# Substitutions at a nanobody's interface with acylphosphatase

The target is an arachnid acylphosphatase: MYTSTAISSASTYHVSSISSSSPINRVLVQIDFEVFGDFSGVYFTKYAKEMSEKLGLKGWVMLSRRGTVIGQIQGEKEKIDEMALWLRLQGSPGSRIEHANFTNWQIIDSITYRNFSIRF

The starting binder is a nanobody: EVQLVESGGGLVKPGGSLRLSCAASGFTISSYYMAWFRQAPGKEREFVSAISKSGVIYYADSVKGRFTISRDNAKNSLYLQMNSLRAEDTAVYYCARLGSVSLSFSVSDVDYWGQGTLVTVSS

Structure prediction before any mutation:
Amino acid sequence: MYTSTAISSASTYHVSSISSSSPINRVLVQIDFEVFGDFSGVYFTKYAKEMSEKLGLKGWVMLSRRGTVIGQIQGEKEKIDEMALWLRLQGSPGSRIEHANFTNWQIIDSITYRNFSIRF
Amino acid sequence: EVQLVESGGGLVKPGGSLRLSCAASGFTISSYYMAWFRQAPGKEREFVSAISKSGVIYYADSVKGRFTISRDNAKNSLYLQMNSLRAEDTAVYYCARLGSVSLSFSVSDVDYWGQGTLVTVSS
């Protein structure tokens, strides 16, 4: 008998490439992220919320005390991959992204956030 | 058979505009990341812009604010609106279908190329 602890499992996730084609299987995934760069006056958390909502993702984002953008996202793996690319490569207009870390990757049974929110 | 056919290139003065089109056949463009690349004389082919399956848009820093990528899923076509053109934008522009997506959008991500359309920006 399996006791599922998928939500509590943690793994390191590196986005070096993703499939361009649509996947056959859809799984729900959770990851944490931290984005490093210069985010002064660029409304990064607002744009991240808008992008997450466009992709159907739930979770949260905030500007950390050390000036990084941190958060957690949940949703279909394909959309999580798209959001991870956006966080690494583009971000909000005018942002300078140095790098992004994605951690605590896990398959989840269900989405546990009701919406996507900006935390303070 | 996968085909990508670019059109809309030509000669334009600095500050001018052109709109490139890419007609795709043999696949559905909304099922892939699609991109524009360009190759200036004597240079390597470089990334210009991409659009994801979900419509998330990416630009190279050199073209941000001047170029706009779009697609029309009903016509199975990709577009690049190029405004405020500069001499350094002179290149052959290629429509591309990506098989994978690296974090830097490199030529190694491309599984099919179009034949290219020449854009010349000259006074």
């Amino acid at each position: 008998m399996y006791t599922s602890t998928a939500i509590s499992s943690a793994s390191t996730y590196h986005v070096s490439s993703i499939s361009s084609s649509s996947p056959i299987n859809r799984v729900l995934v959770q990851i944490d992220f931290e984005v490093f760069g210069d985010f002064s006056g660029v409304y990064f958390t607002k744009y991240a919320k808008e992008m997450s909502e466009k992709l159907g993702l739930k979770g949260w984002v905030m500007l950390s005390r050390r000036g990084t953008v941190i958060g957690q996202i949940q949703g279909e793996k394909e959309k999580i991959d798209e959001m991870a690319l956006w966080l690494r490569l583009q971000g909000s207009p005018g942002s300078r992204i140095e790098h992004a870390n994605f951690t605590n990757w896990q398959i989840i049974d269900s989405i546990t956030y009701r919406n996507f929110s900006i935390r303070f | 058979e996968v085909q990508l056919v670019e059109s809309g290139g030509g000669l334009v003065k600095p500050g001018g505009s052109l709109r490139l089109s890419c007609a795709a056949s043999g696949f559905t463009i909304s099922s892939y990341y699609m991109a524009w690349f360009r190759q200036a004389p004597g240079k390597e082919r470089e990334f210009v812009s991409a659009i994801s399956k979900s419509g998330v848009i990416y630009y190279a820093d050199s073209v941000k604010g001047r170029f706009t990528i779009s697609r029309d899923n009903a016509k199975n076509s990709l577009y690049l609106q190029m405004n405020s053109l500069r001499a350094e934008d002179t290149a052959v522009y290629y429509c591309a279908r990506l098989g994978s997506v690296s974090l830097s959008f490199s030529v190694s991500d491309v599984d099919y190329w179009g034949q290219g359309t020449l854009v010349t920006v000259s006074s």

All structures and binding outcomes here come from computed models of the complex, with nothing measured. Numbering is sequential along each chain, and residues belong to the nanobody unless marked as the target's.

Initially, CDR2 lies against the target's helices. K53 forms a salt bridge with target E78, S52 and S54 hydrogen-bond to target E82, and Y58 rests on a largely hydrophobic patch of target L85, W86, L89 and Q90. CDR1 and CDR3 follow a serine-rich target loop, while L103 and F105 reach the helical surface.

## Trial 1: I57P+S102R

I57P+S102R gives a large predicted gain and becomes the reference, the design on which further substitutions are made. In CDR3, S102 only grazed the target, whereas the longer arginine lies against target H14. In CDR2, proline keeps the backbone hydrogen bond to target Q90 and may stiffen the loop. CDR1 also sits differently, with Y32 on target I18 and Y33 on target L85. Neither substitution can be credited alone.

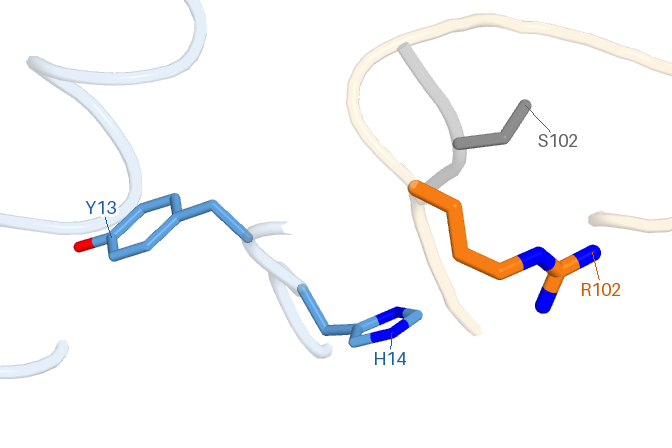
S102R near target Y13 and H14, with the old binder laid onto the new pose, the old side chain gray, the new one orange and target residues blue. The close-ups each come from a single predicted structure, whose polar contacts are dashed; the text follows the consensus of the predictions, so the two can differ.

## Trial 2: Y58W+S104P

Y58W+S104P scores far below the reference. Y58 covered the helical patch and hydrogen-bonded to the backbone of target W86, while S104 in CDR3 skimmed target L85 and L89. The variant has no reliable placement, so crowding by tryptophan or backbone strain from proline is only conjecture.

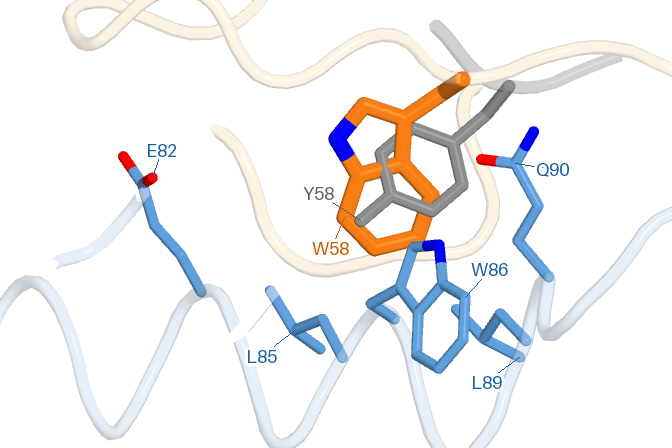
Y58W beside target L85, W86, L89 and Q90.

## Trial 3: Y33L+Y58P

The calculation strongly disfavors Y33L+Y58P. Both tyrosines leaned on target L85, and the model finds no convincing arrangement without them. Smaller, nonaromatic replacements may leave too much of the helix uncovered.

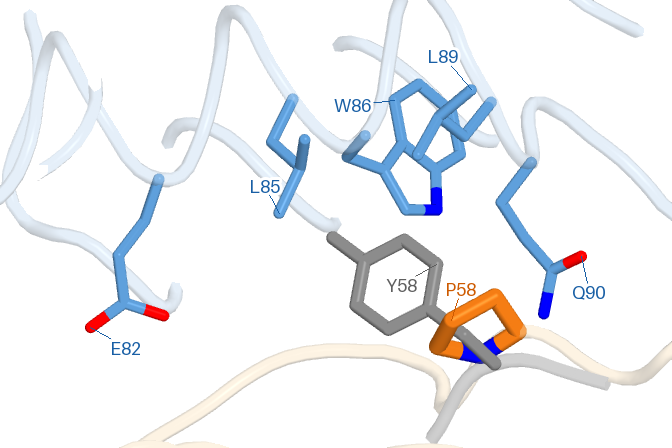
Y58P, laid onto the earlier pose, near target L85, W86 and L89.

## Trial 4: Y58W+S100V

Predicted binding is much weaker with Y58W+S100V. S100 in CDR3 had only light contact with target V15 through S17, and the new complex is too uncertain to interpret. A repeated loss with tryptophan suggests that it fits the helical patch poorly, though it is never tested alone.

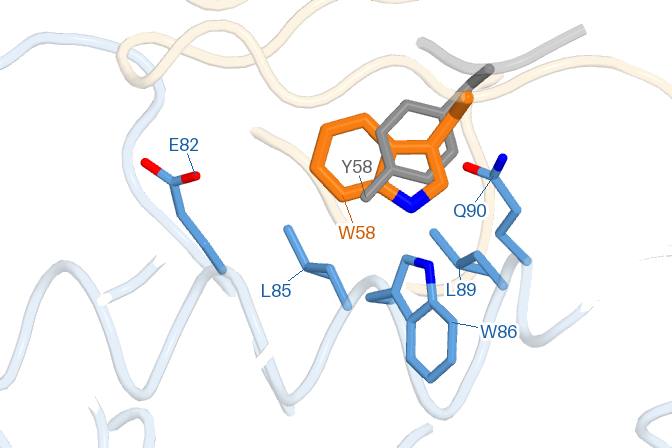
Y58W with target E82, L85, W86 and Q90.

## Trial 5: Y33G+G99D

Y33G+G99D is predicted to be strongly deleterious, and no dependable binding geometry emerges. Glycine removes the ring that met target L85, while aspartate adds bulk and charge where G99 in CDR3 brushed target S17. Either could unsettle the interface.

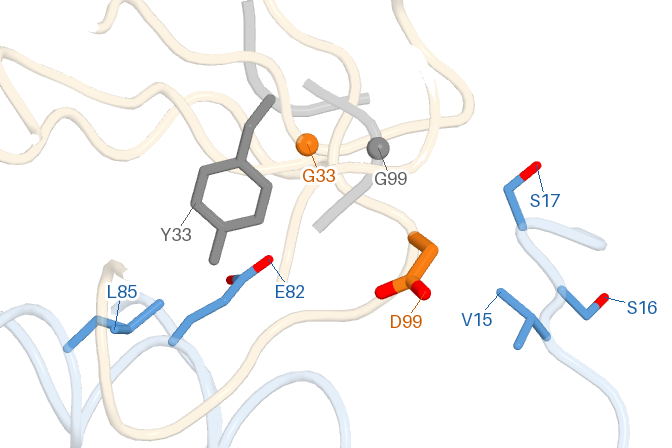
Y33G+G99D near target S17 and L85.

## Trial 6: Y32F+S104G

Y32F+S104G brings a large predicted loss. Y32 rested on target I18, and S104 bordered the target's helical leucines. Removing a hydroxyl and loosening CDR3 seem modest changes, yet the variant cannot be placed with confidence. The contacts do not explain why.

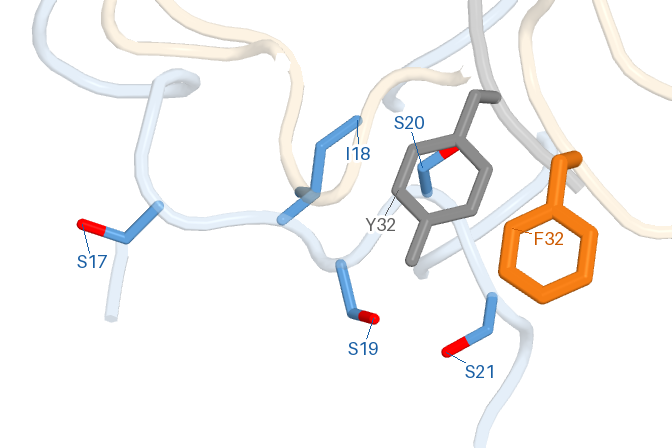
Y32F beside target S17 through S21.

## Trial 7: L103V+S104I

L103V+S104I scores far below the reference, with an uncertain pose. L103 lay against target L85 and R88, which the shorter valine may struggle to reach. Adjacent beta-branched residues could also alter the shape of CDR3.

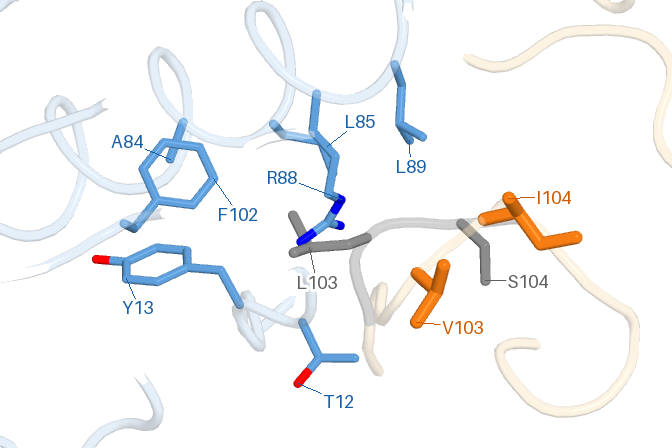
L103V+S104I near target L85, R88 and L89.

## Trial 8: G99H+S100N

G99H+S100N is disfavored by the calculation. Histidine loses glycine's light touch on target S17, while asparagine grazes that residue but no longer target V15 or S16. Small residues may let CDR3 approach this loop more closely.

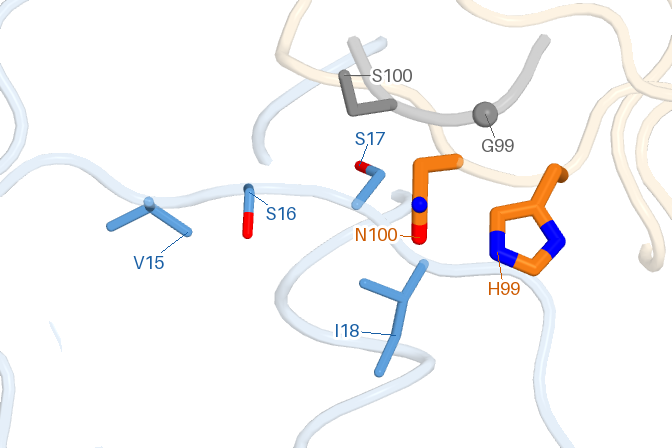
G99H+S100N along target V15 through I18.

## Trial 9: P57T+F105L

For P57T+F105L, the predicted loss is large, and the model settles on no trustworthy pose. F105 in CDR3 spanned target L85 and L89, and leucine offers them less surface. Threonine could in principle keep proline's backbone bond to target Q90, so the missing ring is a plausible but unproven cause.

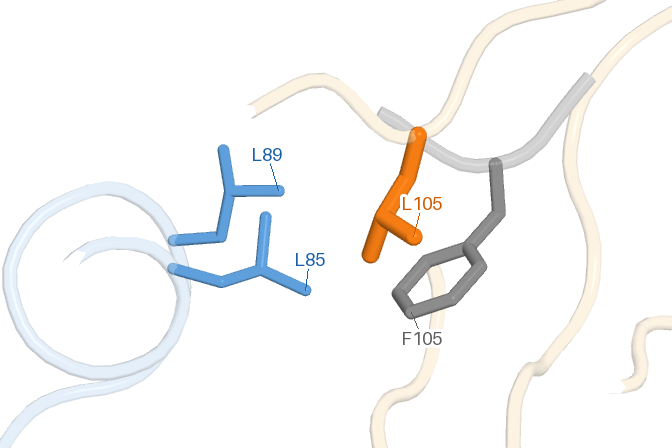
F105L beside target L85 and L89.

## Trial 10: Y32Q+K53Q

Y32Q+K53Q makes predicted binding much weaker. Y32's packing on target I18 and K53's salt bridge to target E78 both give way to glancing contacts. Glutamine supplies neither a ring nor a positive charge, and both absences may matter.

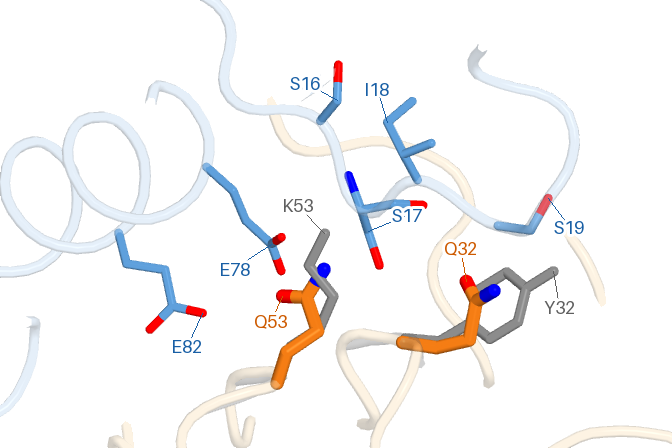
Y32Q+K53Q near target I18, E78 and E82.

## Trial 11: S31D+Y32R

S31D+Y32R is predicted to be neutral, so the reference stays. In CDR1, the previously marginal position 31 gains packing and a backbone hydrogen bond with target S19, and R32 lies along target S17 as well as I18. Other bonds to that loop appear, but V101 loses its packing on target L85. These changes may offset each other.

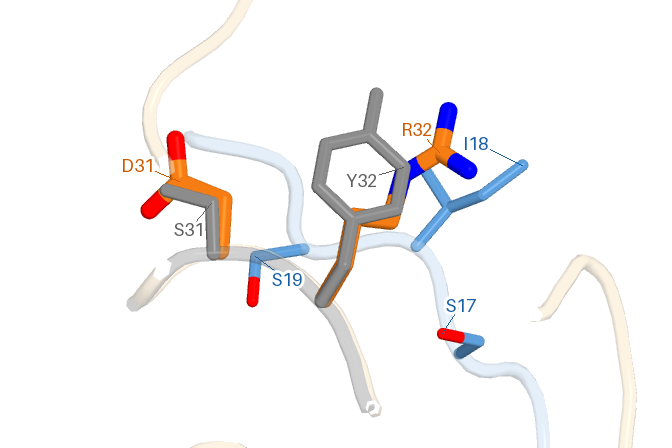
S31D+Y32R beside target S17, I18 and S19.

## Trial 12: L98F+D109N

L98F+D109N is strongly disfavored by the calculation. In CDR3, L98 lightly met target S17, whereas phenylalanine finds no consistent partner, and position 109 has none before or after. Y58 also loses its hydrogen bond to target W86. These small differences explain little, so an indirect effect on CDR3 shape is possible.

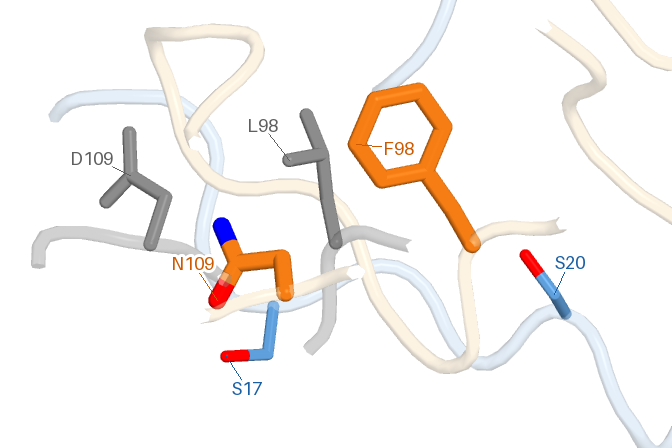
L98F+D109N with target S17 and S20.

## Trial 13: Y32F+Y58F

Y32F+Y58F scores above the reference and replaces it. F58 gives up the hydrogen bond to target W86 but covers the same patch, suggesting that the ring matters more than the hydroxyl. F32 leaves target I18 and only brushes target S17. Nearby, S52 adds packing on target E82, and the backbone bond to target Q90 passes from P57 to Y59. The substitutions' separate contributions are unknown.

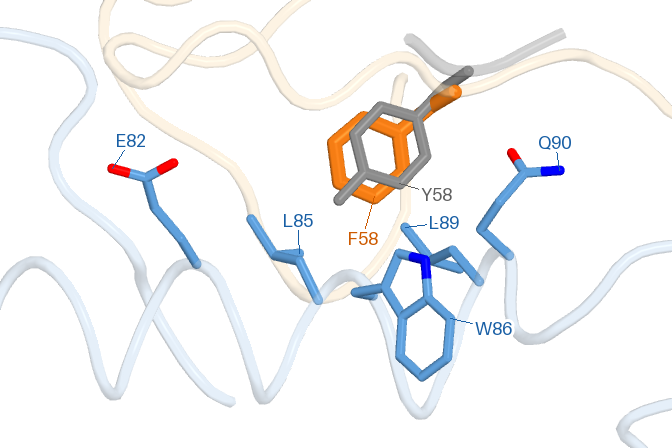
Y58F beside target L85, W86, L89 and Q90.

## Trial 14: L103V+S104L

A large predicted loss follows L103V+S104L. In the current reference, L103 nestles among target Y13, L85, R88 and F102, whereas valine makes only a backbone hydrogen bond to target R88. L104 meets target L89 more fully than serine did, apparently without compensating. As in trial 7, valine may be too short.

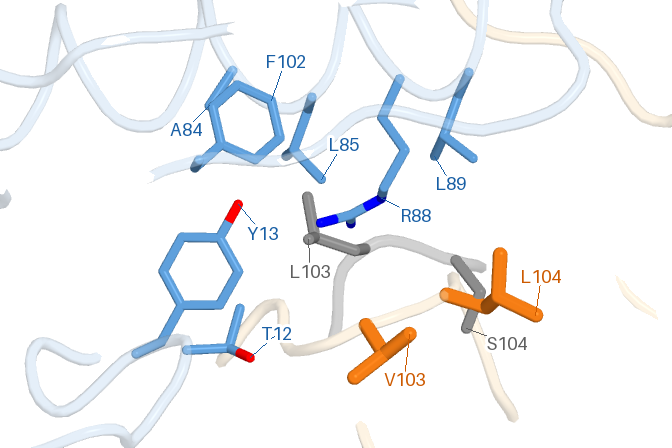
L103V+S104L among target Y13, L85, R88, L89 and F102.

## Trial 15: Y33Q+S52N

Y33Q+S52N is predicted to be highly deleterious, leaving the pose unresolved. Y33 bridged the target's loop and helix through target V15, S17 and L85, while S52 hydrogen-bonded to target E82. Glutamine may be a poor replacement for that broad ring, and asparagine too large for serine's place.

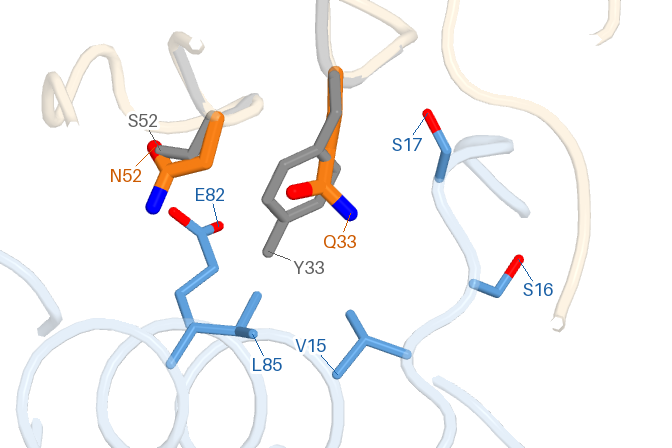
Y33Q+S52N, laid onto the earlier pose, near target V15, S17, E82 and L85.

## Trial 16: F32Y+P57R

Predicted binding is stronger with F32Y+P57R, which becomes the reference. The restored tyrosine again rests on target I18, and V56 regains packing on target W86. Arginine, like the proline it replaces, only skims target Q90. The recovered packing may explain the gain, but neither substitution is isolated.

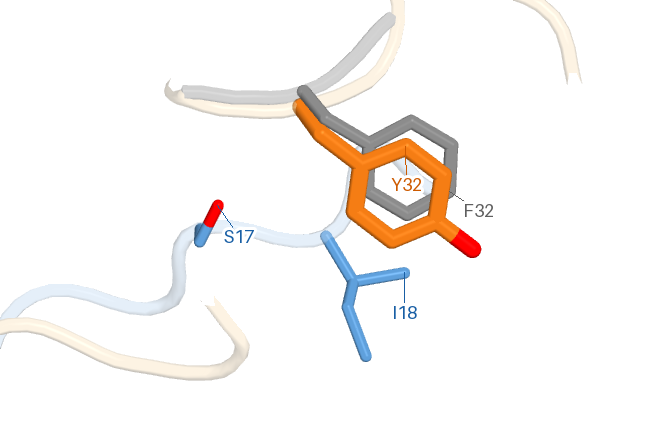
F32Y beside target S17 and I18.

## The resulting design

The best design overall comes from trial 16: EVQLVESGGGLVKPGGSLRLSCAASGFTISSYYMAWFRQAPGKEREFVSAISKSGVRFYADSVKGRFTISRDNAKNSLYLQMNSLRAEDTAVYYCARLGSVRLSFSVSDVDYWGQGTLVTVSS

It carries I57R+Y58F+S102R relative to the start, scores far above it and has a confidently predicted interface.

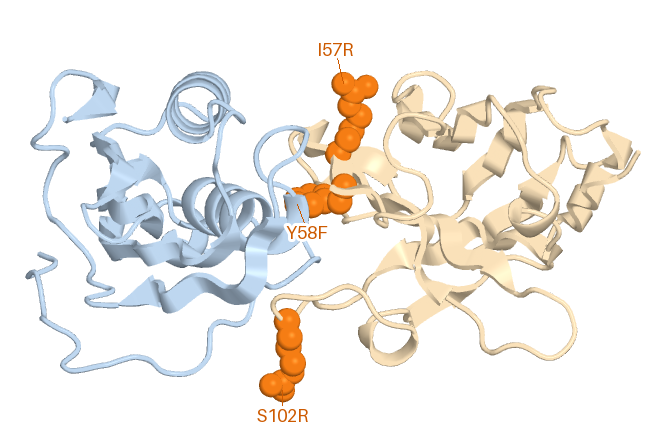
The whole final complex, with the target pale blue, the binder pale orange and the I57R+Y58F+S102R side chains as orange spheres.

## What this target wants from a binder

The predictions favor hydrophobic coverage around target L85, W86 and L89, supplied by V56, F58, L103 and F105, with Y33 bridging to the target's loop. The acidic target residues E78 and E82 suit a positive K53 and small hydrogen-bonding serines at 52 and 54.

Along the target's loop, the favored design uses backbone hydrogen bonds from S31, Y33, L98, G99 and V101, keeps positions 99 and 100 small, and lays Y32 on target I18 and R102 on target H14. Position 57 accommodates quite different side chains.

The calculation disfavors variants with tryptophan or proline at 58, no ring at 33 or 105, no charge at 53, a shorter residue at 103, added bulk at 98 through 100, or a replacement for S104. Because every trial pairs substitutions, these preferences for individual positions remain inferences.